Interviewer: The target is the addiction module toxin RelE: MYEIKAEDTFIQDVNRWSKKIPNLWDEIQAITSYMQETGEIPEEYDPHLLTNEELNYVGYFEFHLFEGKLDLLVIHTKNKNKKVFRLVRLGSHNELFHSDLR

The starting binder is a nanobody: EVQLVESGGGLVQPGGSLRLSCAASGFNFFLFNMGWFRQAPGQEREFVALIKASDDATDYSDSARGRFTISRDNAKNTVYLQMNSLKPEDTGVYFCAAIGDKVSRLAEDYDYWGQGTQVTVSS

Predicted structure:
């Protein structure tokens, strides 16, 4: 069984986005329960390793909430030895990969 | 449905120990800071301890520091209070509580509450 830990930044992102998306808490509960039980993220959440060195979070993983139906994704790490997923951010592509100052 | 269910209370002699547990369900436990409060008859709820979600950092009241230890287990959705060197003045109902993106000793800032478990320290 994996443990889910959240950075303060992720908690802040969730609280901000939950005001806009009424079922966000239920979606987070569903996917994190699956991750705890299995150590995996379902393919319908489109999990990826981030490899673009020109963008934020190179070397982190991402997956999309709501099976990709919204532009809303989670940035995270995975530690196989300690069996921990650490959730870092939640937001849109623009918010997460562009610090908005272009 | 959000539930916080305390257990582990009871009668113990001065100097004894108890371990309280609080099982959480119906919400994303790993996103919440968790606290313990207590209430003696005729008094207001008093802060005992808090543990942060992100890094397990802790805060204790002066009366709890050095004797009580708060901990959490996100895999079990449970928060604990280990109480050692118990004194008669520790007698009261102990409540588990959850608070979102805040650190606070104020009971009114907490979002969810358990029903409480009785702790009695007496000869």
């Amino acid at each position: 069984m994996y443990e889910i830990k959240a950075e303060d930044t992720f908690i802040q992102d969730v609280n901000r986005w939950s005001k806009k998306i009424p079922n966000l808490w239920d979606e987070i509960q569903a996917i994190t329960s699956y991750m705890q039980e299995t150590g995996e993220i379902p393919e319908e959440y489109d999990p990826h390793l981030l490899t673009n060195e020109e963008l934020n979070y190179v070397g982190y993983f991402e997956f999309h909430l709501f099976e990709g139906k919204l532009d809303l994704l989670v940035i995270h790490t995975k530690n196989k030895n300690k069996k921990v997923f650490r959730l870092v951010r939640l937001g849109s592509h623009n918010e997460l990969f562009h610090s908005d100052l272009r | 449905e959000v539930q916080l269910v305390e257990s582990g209370g009871g009668l113990v002699q001065p100097g004894g120990s108890l371990r309280l547990s609080c099982a959480a369900s119906g919400f994303n436990f790993f996103l919440f800071n968790m606290g313990w409060f207590r209430q003696a008859p005729g008094q207001e709820r008093e802060f005992v301890a808090l543990i942060k979600a992100s890094d397990d950092a802790t805060d204790y009241s002066d009366s709890a520091r050095g004797r009580f230890t708060i901990s959490r287990d996100n895999a079990k959705n449970t928060v604990y209070l280990q109480m050692n060197s118990l004194k008669p003045e520790d007698t009261g109902v102990y409540f588990c509580a959850a608070i979102g993106d805040k650190v606070s000793r104020l009971a009114e800032d907490y979002d969810y509450w358990g029903q409480g478990t009785q702790v009695t320290v007496s000869s």

Designer: Every structure and outcome here is a computed prediction, not a laboratory measurement.

Interviewer: Take A53I+D101S, numbering sequentially along each chain. Is this design predicted to retain less affinity than our reference, the starting nanobody?

Designer: The binder's Ala53, in CDR2, only grazes target Lys5 and Ile11, while its Asp101, in CDR3, rests against Ile11. Yes, it is predicted to retain far less. No reliable binding arrangement emerges, so the new contacts are unknown. Branched isoleucine may crowd a spot suited to alanine, or serine may offer Ile11 too little surface.

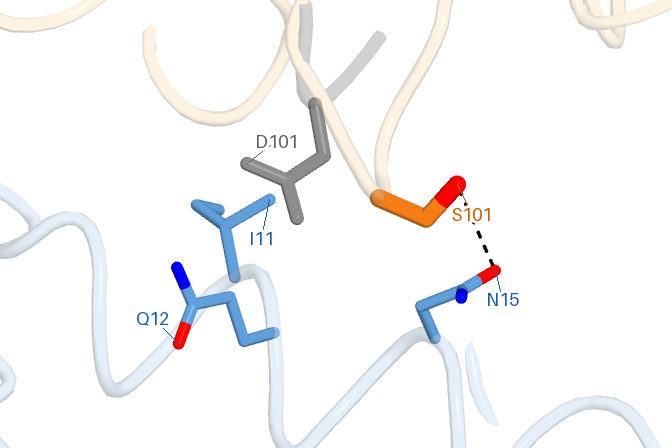
D101S beside target Ile11, Gln12 and Asn15, with the old side chain gray, the new one orange and the target's residues blue. Only one of the repeated predictions is pictured each time, with dashes for its possible hydrogen bonds; the description keeps to bonds found in a majority of the models.

Interviewer: Might S54N+D56E be expected to bind more poorly?

Designer: In CDR2, Ser54 lies against target Glu7 and Asp8 and hydrogen-bonds to Asp8, while Asp56 forms a salt bridge with target Lys5. Yes, much poorer binding is expected, with no dependable placement. Both changes preserve the general chemistry but add length, so these polar contacts may need a precise reach.

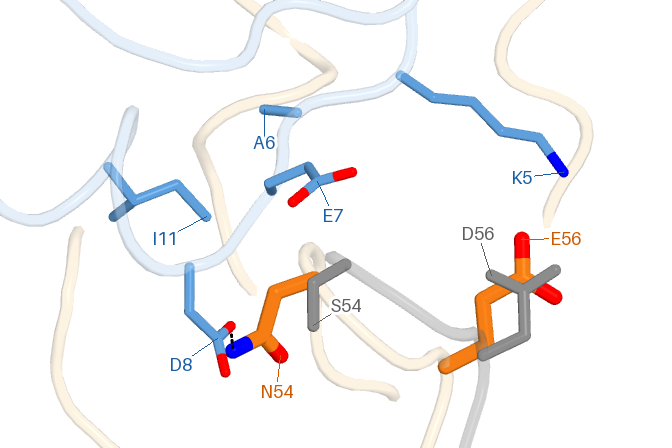
S54N+D56E with target Lys5, Ala6, Glu7, Asp8 and Ile11.

Interviewer: What is your best estimate of whether N28I+D101E strengthens, weakens or preserves binding?

Designer: Asn28, in CDR1, sits against target Trp25 and Gln29 and hydrogen-bonds to their backbone; binder Asp101 meets target Ile11. The pair weakens binding greatly, by this estimate, and leaves the complex uncertain. An isoleucine side chain cannot make those hydrogen bonds, a plausible cost, though the longer glutamate may contribute.

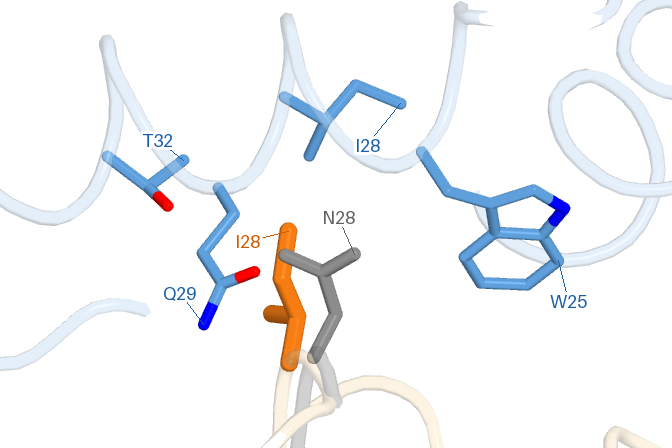
N28I, overlaid on the reference's pose, with target Trp25, Ile28, Gln29 and Thr32.

Interviewer: What would you anticipate from N28I+S54Q?

Designer: This replaces two of the binder's hydrogen-bonding residues: Asn28, facing the target helix at Trp25 and Gln29, and Ser54, facing target Asp8. I would anticipate a steep decline. The new contacts cannot be trusted, but isoleucine gives up the polar amide, and glutamine may overshoot the partner that serine reaches.

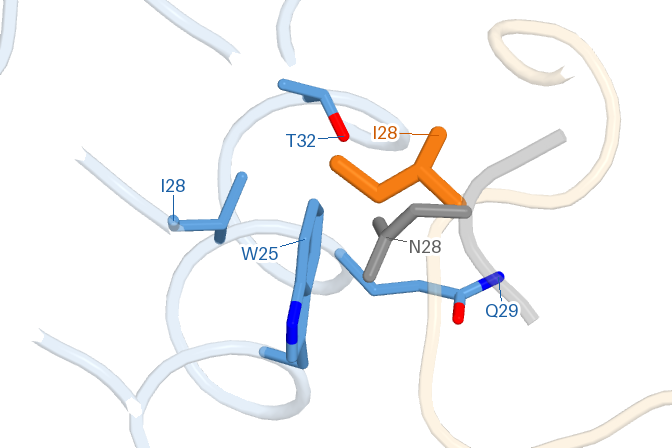
N28I near target Trp25, Ile28, Gln29 and Thr32.

Interviewer: Does L31F+A53N retain less predicted affinity than the reference?

Designer: Leu31, in CDR1, nestles against target Phe10 and Trp25, and binder Ala53 skims target Lys5 and Ile11. Yes, it is predicted to retain less, though the drop is milder than the earlier ones. Its placement is doubtful. Phenylalanine keeps the hydrophobic character, which might limit the damage, but either larger side chain could fit awkwardly.

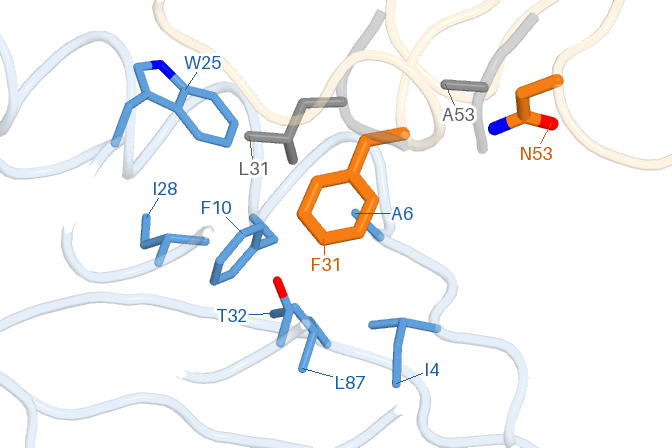
L31F+A53N amid target residues including Ala6, Phe10 and Trp25.

Interviewer: Should we expect poorer binding from N28I+F30L?

Designer: Near the binder's Asn28 and its bonds to the target backbone, Phe30 occupies a largely hydrophobic patch formed by target Ile4, Ala6, Ile28, Thr32 and Leu87. Yes, far poorer binding is expected, without a convincing complex. Leucine may fill that patch less completely than a broad ring, although its effect cannot be separated from losing the asparagine.

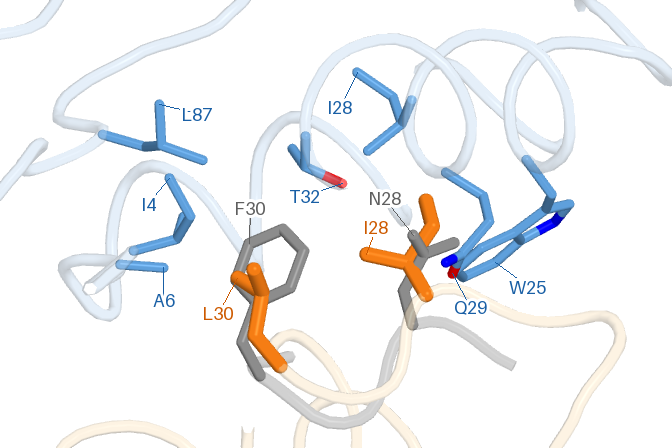
N28I+F30L with target Ile4, Ala6, Trp25, Ile28, Gln29, Thr32 and Leu87.

Interviewer: By your estimate, does L31V+D101E strengthen, weaken or preserve binding?

Designer: Binder Leu31 touches the target's Phe10 and Trp25, and binder Asp101 its Ile11. The estimate is much weaker binding, with the interface unresolved. Valine is shorter and may fall short of the two aromatic residues. D101E again comes with another change, so its share is unclear.

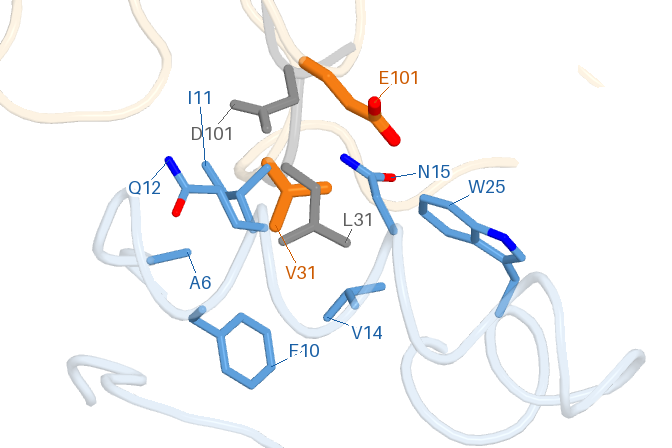
L31V+D101E, superimposed on the reference's pose, with target residues including Phe10, Ile11, Asn15 and Trp25.

Interviewer: If the binder carries F30H+L31M, what do you anticipate?

Designer: These CDR1 neighbours cover a nonpolar stretch of the target, Phe30 around target Ile4 and Leu87, and Leu31 at target Phe10 and Trp25. A large decline is predicted, and no clear fit appears. Histidine brings polar atoms to a greasy surface, while flexible methionine may be costlier to hold in place than leucine.

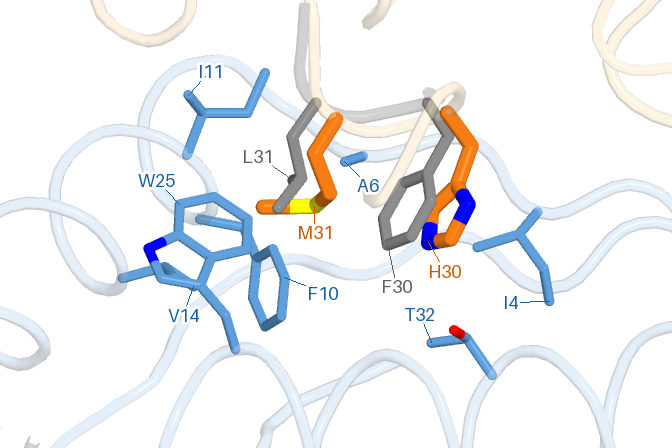
F30H+L31M among target residues including Ile4, Ala6, Phe10 and Trp25.

Interviewer: Is N28M+K52F computed to hold less affinity than the reference?

Designer: Binder Asn28 bonds to the target's helical backbone, and Lys52, in CDR2, forms a salt bridge with target Asp8. Yes, far less is computed. Where the new side chains sit is uncertain, but neither can reproduce those polar interactions, and added hydrophobic surface apparently does not compensate.

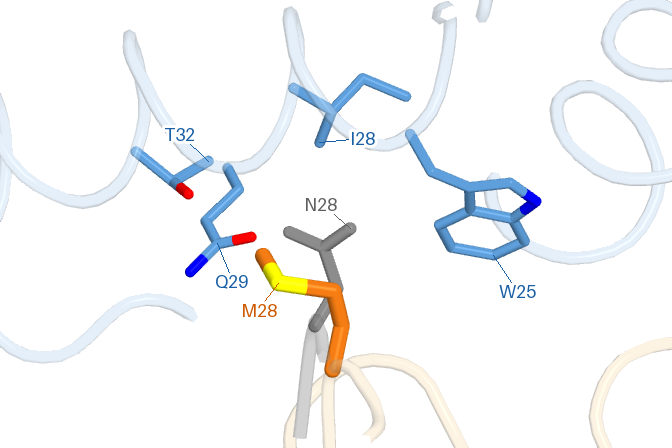
N28M alongside target Trp25, Ile28, Gln29 and Thr32.

Interviewer: Might L31Y+D101T be expected to bind less well?

Designer: The contacts at stake are binder Leu31 with target Phe10 and Trp25, and binder Asp101 with target Ile11. Yes, it should bind much less well, and its orientation is unsettled. Tyrosine may be too bulky or bury an unpaired hydroxyl. Every replacement of Leu31 so far accompanies a loss, suggesting leucine's shape suits the site, though none comes alone.

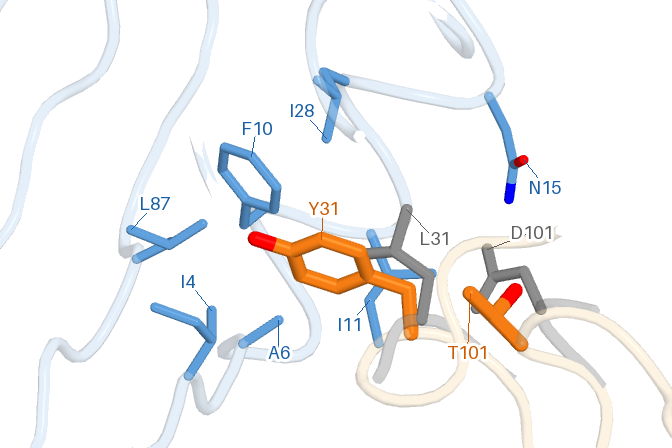
L31Y+D101T, laid over the reference's pose, with target residues including Phe10, Ile11 and Asn15.

Interviewer: Could you estimate whether G26S+G100F strengthens, weakens or preserves binding?

Designer: Gly26, in CDR1, just brushes target Gln29, and Gly100, in CDR3, has no lasting contact with the target. The pair strengthens binding greatly, by this estimate, and this design becomes the reference.

The new Phe100 lies against target Ile11, Val14, Asn15 and Trp25, and the neighbouring binder Asp101 gains a hydrogen bond to Asn15. Binder Ser26 still only brushes Gln29. One possible drawback is that binder Arg72 now sits near target Lys5, both positively charged. The ring probably drives the gain by covering helical surface that glycine leaves open, but this pair does not isolate it.

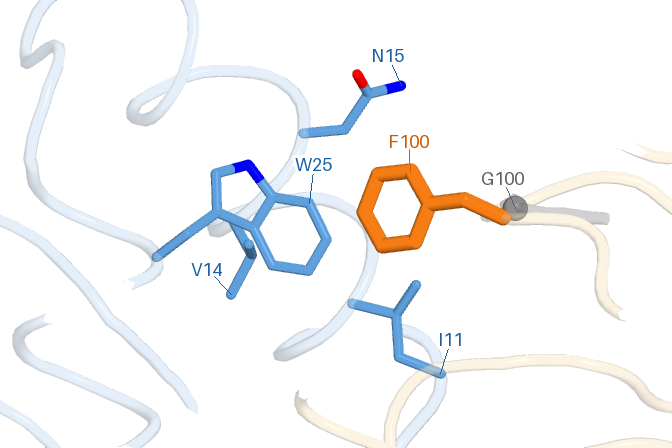
G100F with target Ile11, Val14, Asn15 and Trp25.

Interviewer: With Ser26 and Phe100 carried forward, what would you anticipate from N28R+F30V?

Designer: Binder Asn28 keeps its backbone bonds here and touches target Trp25, Ile28 and Gln29, while binder Phe30 still fills its hydrophobic patch. I would anticipate a sharp decline, with no trustworthy view of the complex. Arginine can donate hydrogen bonds but may be too long for these, and valine probably leaves much of the patch uncovered.

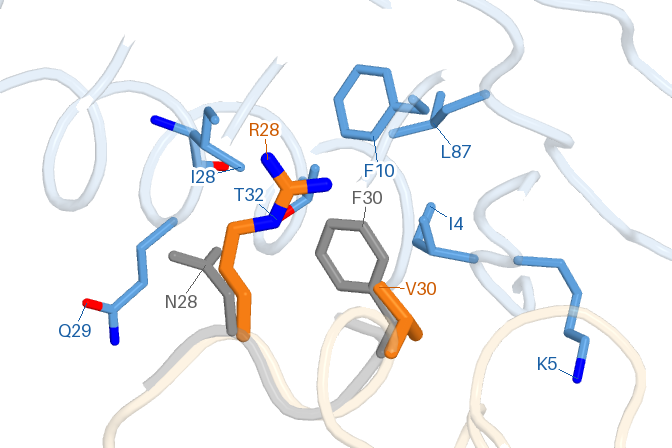
N28R+F30V, overlaid on the reference's pose, with target residues including Ile4, Ile28, Gln29 and Leu87.

Interviewer: Does F32I+F100D retain less modelled affinity than the reference?

Designer: The binder's Phe32, in CDR1, and Phe100 both touch target Trp25, with Phe100 also covering target Ile11, Val14 and Asn15. Yes, modelled affinity is far lower, and the contacts become unreliable. Two rings around Trp25 go at once, and aspartate would probably pay heavily to shed water against this mostly nonpolar surface.

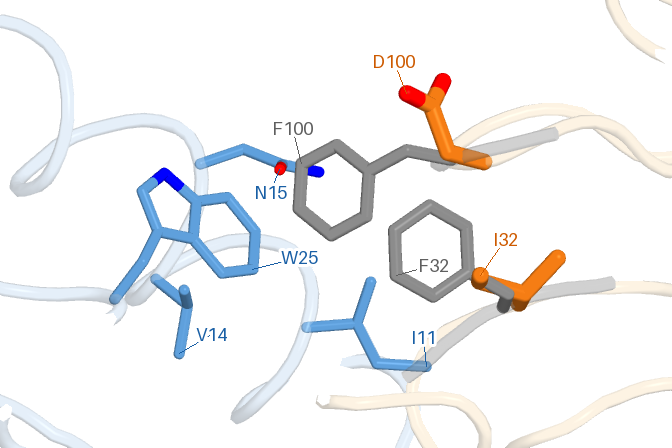
F32I+F100D beside target Ile11, Val14, Asn15 and Trp25.

Interviewer: Would you expect N28V+F30L to bind more poorly?

Designer: Binder Asn28 bonds to the backbone of target Trp25 and Gln29, and binder Phe30 spans the patch between target Ile4 and Thr32. Yes, much poorer binding is expected, with no well-defined interface. This echoes N28I+F30L and suggests that Phe100 cannot make up for losing both the amide and the ring in CDR1.

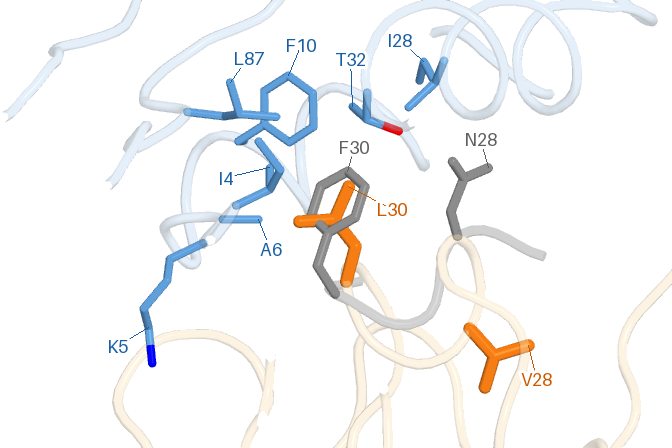
N28V+F30L near target residues including Ile4, Ala6, Ile28, Thr32 and Leu87.

Interviewer: What is your estimate for F30R+F100M: stronger, weaker or unchanged?

Designer: Each of these binder rings covers its own patch, Phe30 around target Ile4 and Leu87, and Phe100 around target Val14 and Trp25. Far weaker, by this estimate, and the binder cannot be placed with assurance. Arginine would put a charge among hydrophobic side chains, while methionine lacks a flat face. Either could contribute.

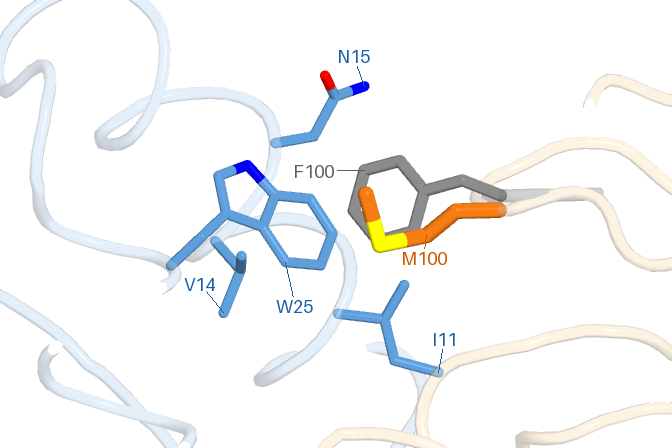
F100M, superimposed on the reference's pose, with target Ile11, Val14, Asn15 and Trp25.

Interviewer: What outcome would you anticipate from S26G+V103T?

Designer: Binder Ser26 makes only glancing contact with target Gln29, and Val103, in CDR3, has no consistent target partner. An improvement is predicted, making this the reference. The restored Gly26 still grazes Gln29, and Thr103 makes no steady contact either. Binder Arg72 is no longer close to target Lys5, which may ease repulsion, but the changed residues' own contacts do not explain the gain.

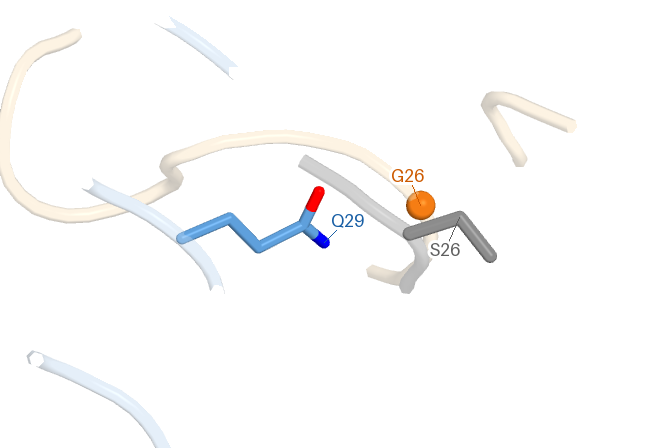
S26G next to target Gln29.

Interviewer: Which design is best overall?

Designer: That last one, which differs from the start by G100F+V103T. It is predicted to bind far better than the starting nanobody, with a confidently modelled interface. Its sequence is: EVQLVESGGGLVQPGGSLRLSCAASGFNFFLFNMGWFRQAPGQEREFVALIKASDDATDYSDSARGRFTISRDNAKNTVYLQMNSLKPEDTGVYFCAAIFDKTSRLAEDYDYWGQGTQVTVSS

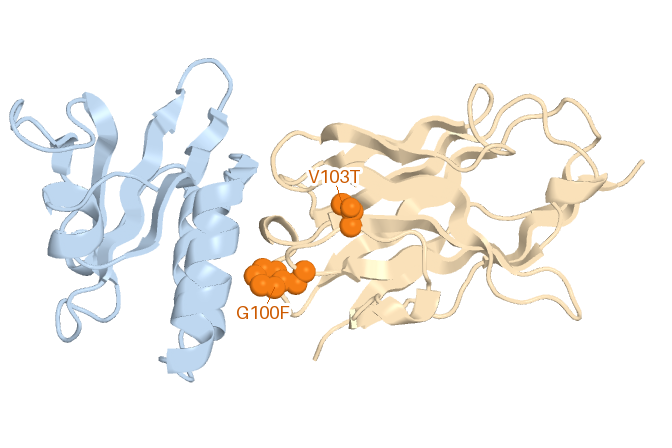
The whole final complex, with the target pale blue, the binder pale orange and the side chains of G100F+V103T as orange spheres.

Interviewer: What does this target want from a binder?

Designer: The predictions favor well-fitted hydrophobic side chains on adjoining patches. Binder Phe30 covers the target's Ile4, Ala6, Ile28, Thr32 and Leu87. Binder Leu31, Phe32 and Phe100 gather around target Trp25, with the ring at position 100 extending the interface over target Ile11, Val14 and Asn15.

Around these, they favor polar groups with suitable reach. The binder's Asn28 bonds to the target's helical backbone, its Lys52 and Ser54 engage target Asp8, its Asp56 pairs with target Lys5, and its Asp101 bonds to target Asn15. Framework Asn74, never varied, adds hydrogen bonds to target Ile4 and Gln36.

They disfavor shrinking the rings, putting charged or polar groups on the hydrophobic patches, reshaping binder Leu31, replacing binder Asn28, and lengthening the short polar side chains of CDR2. Because the changes all come in pairs, each single-position preference is an inference. The predicted gains come from keeping the established contacts and changing positions that have little or no hold on the target.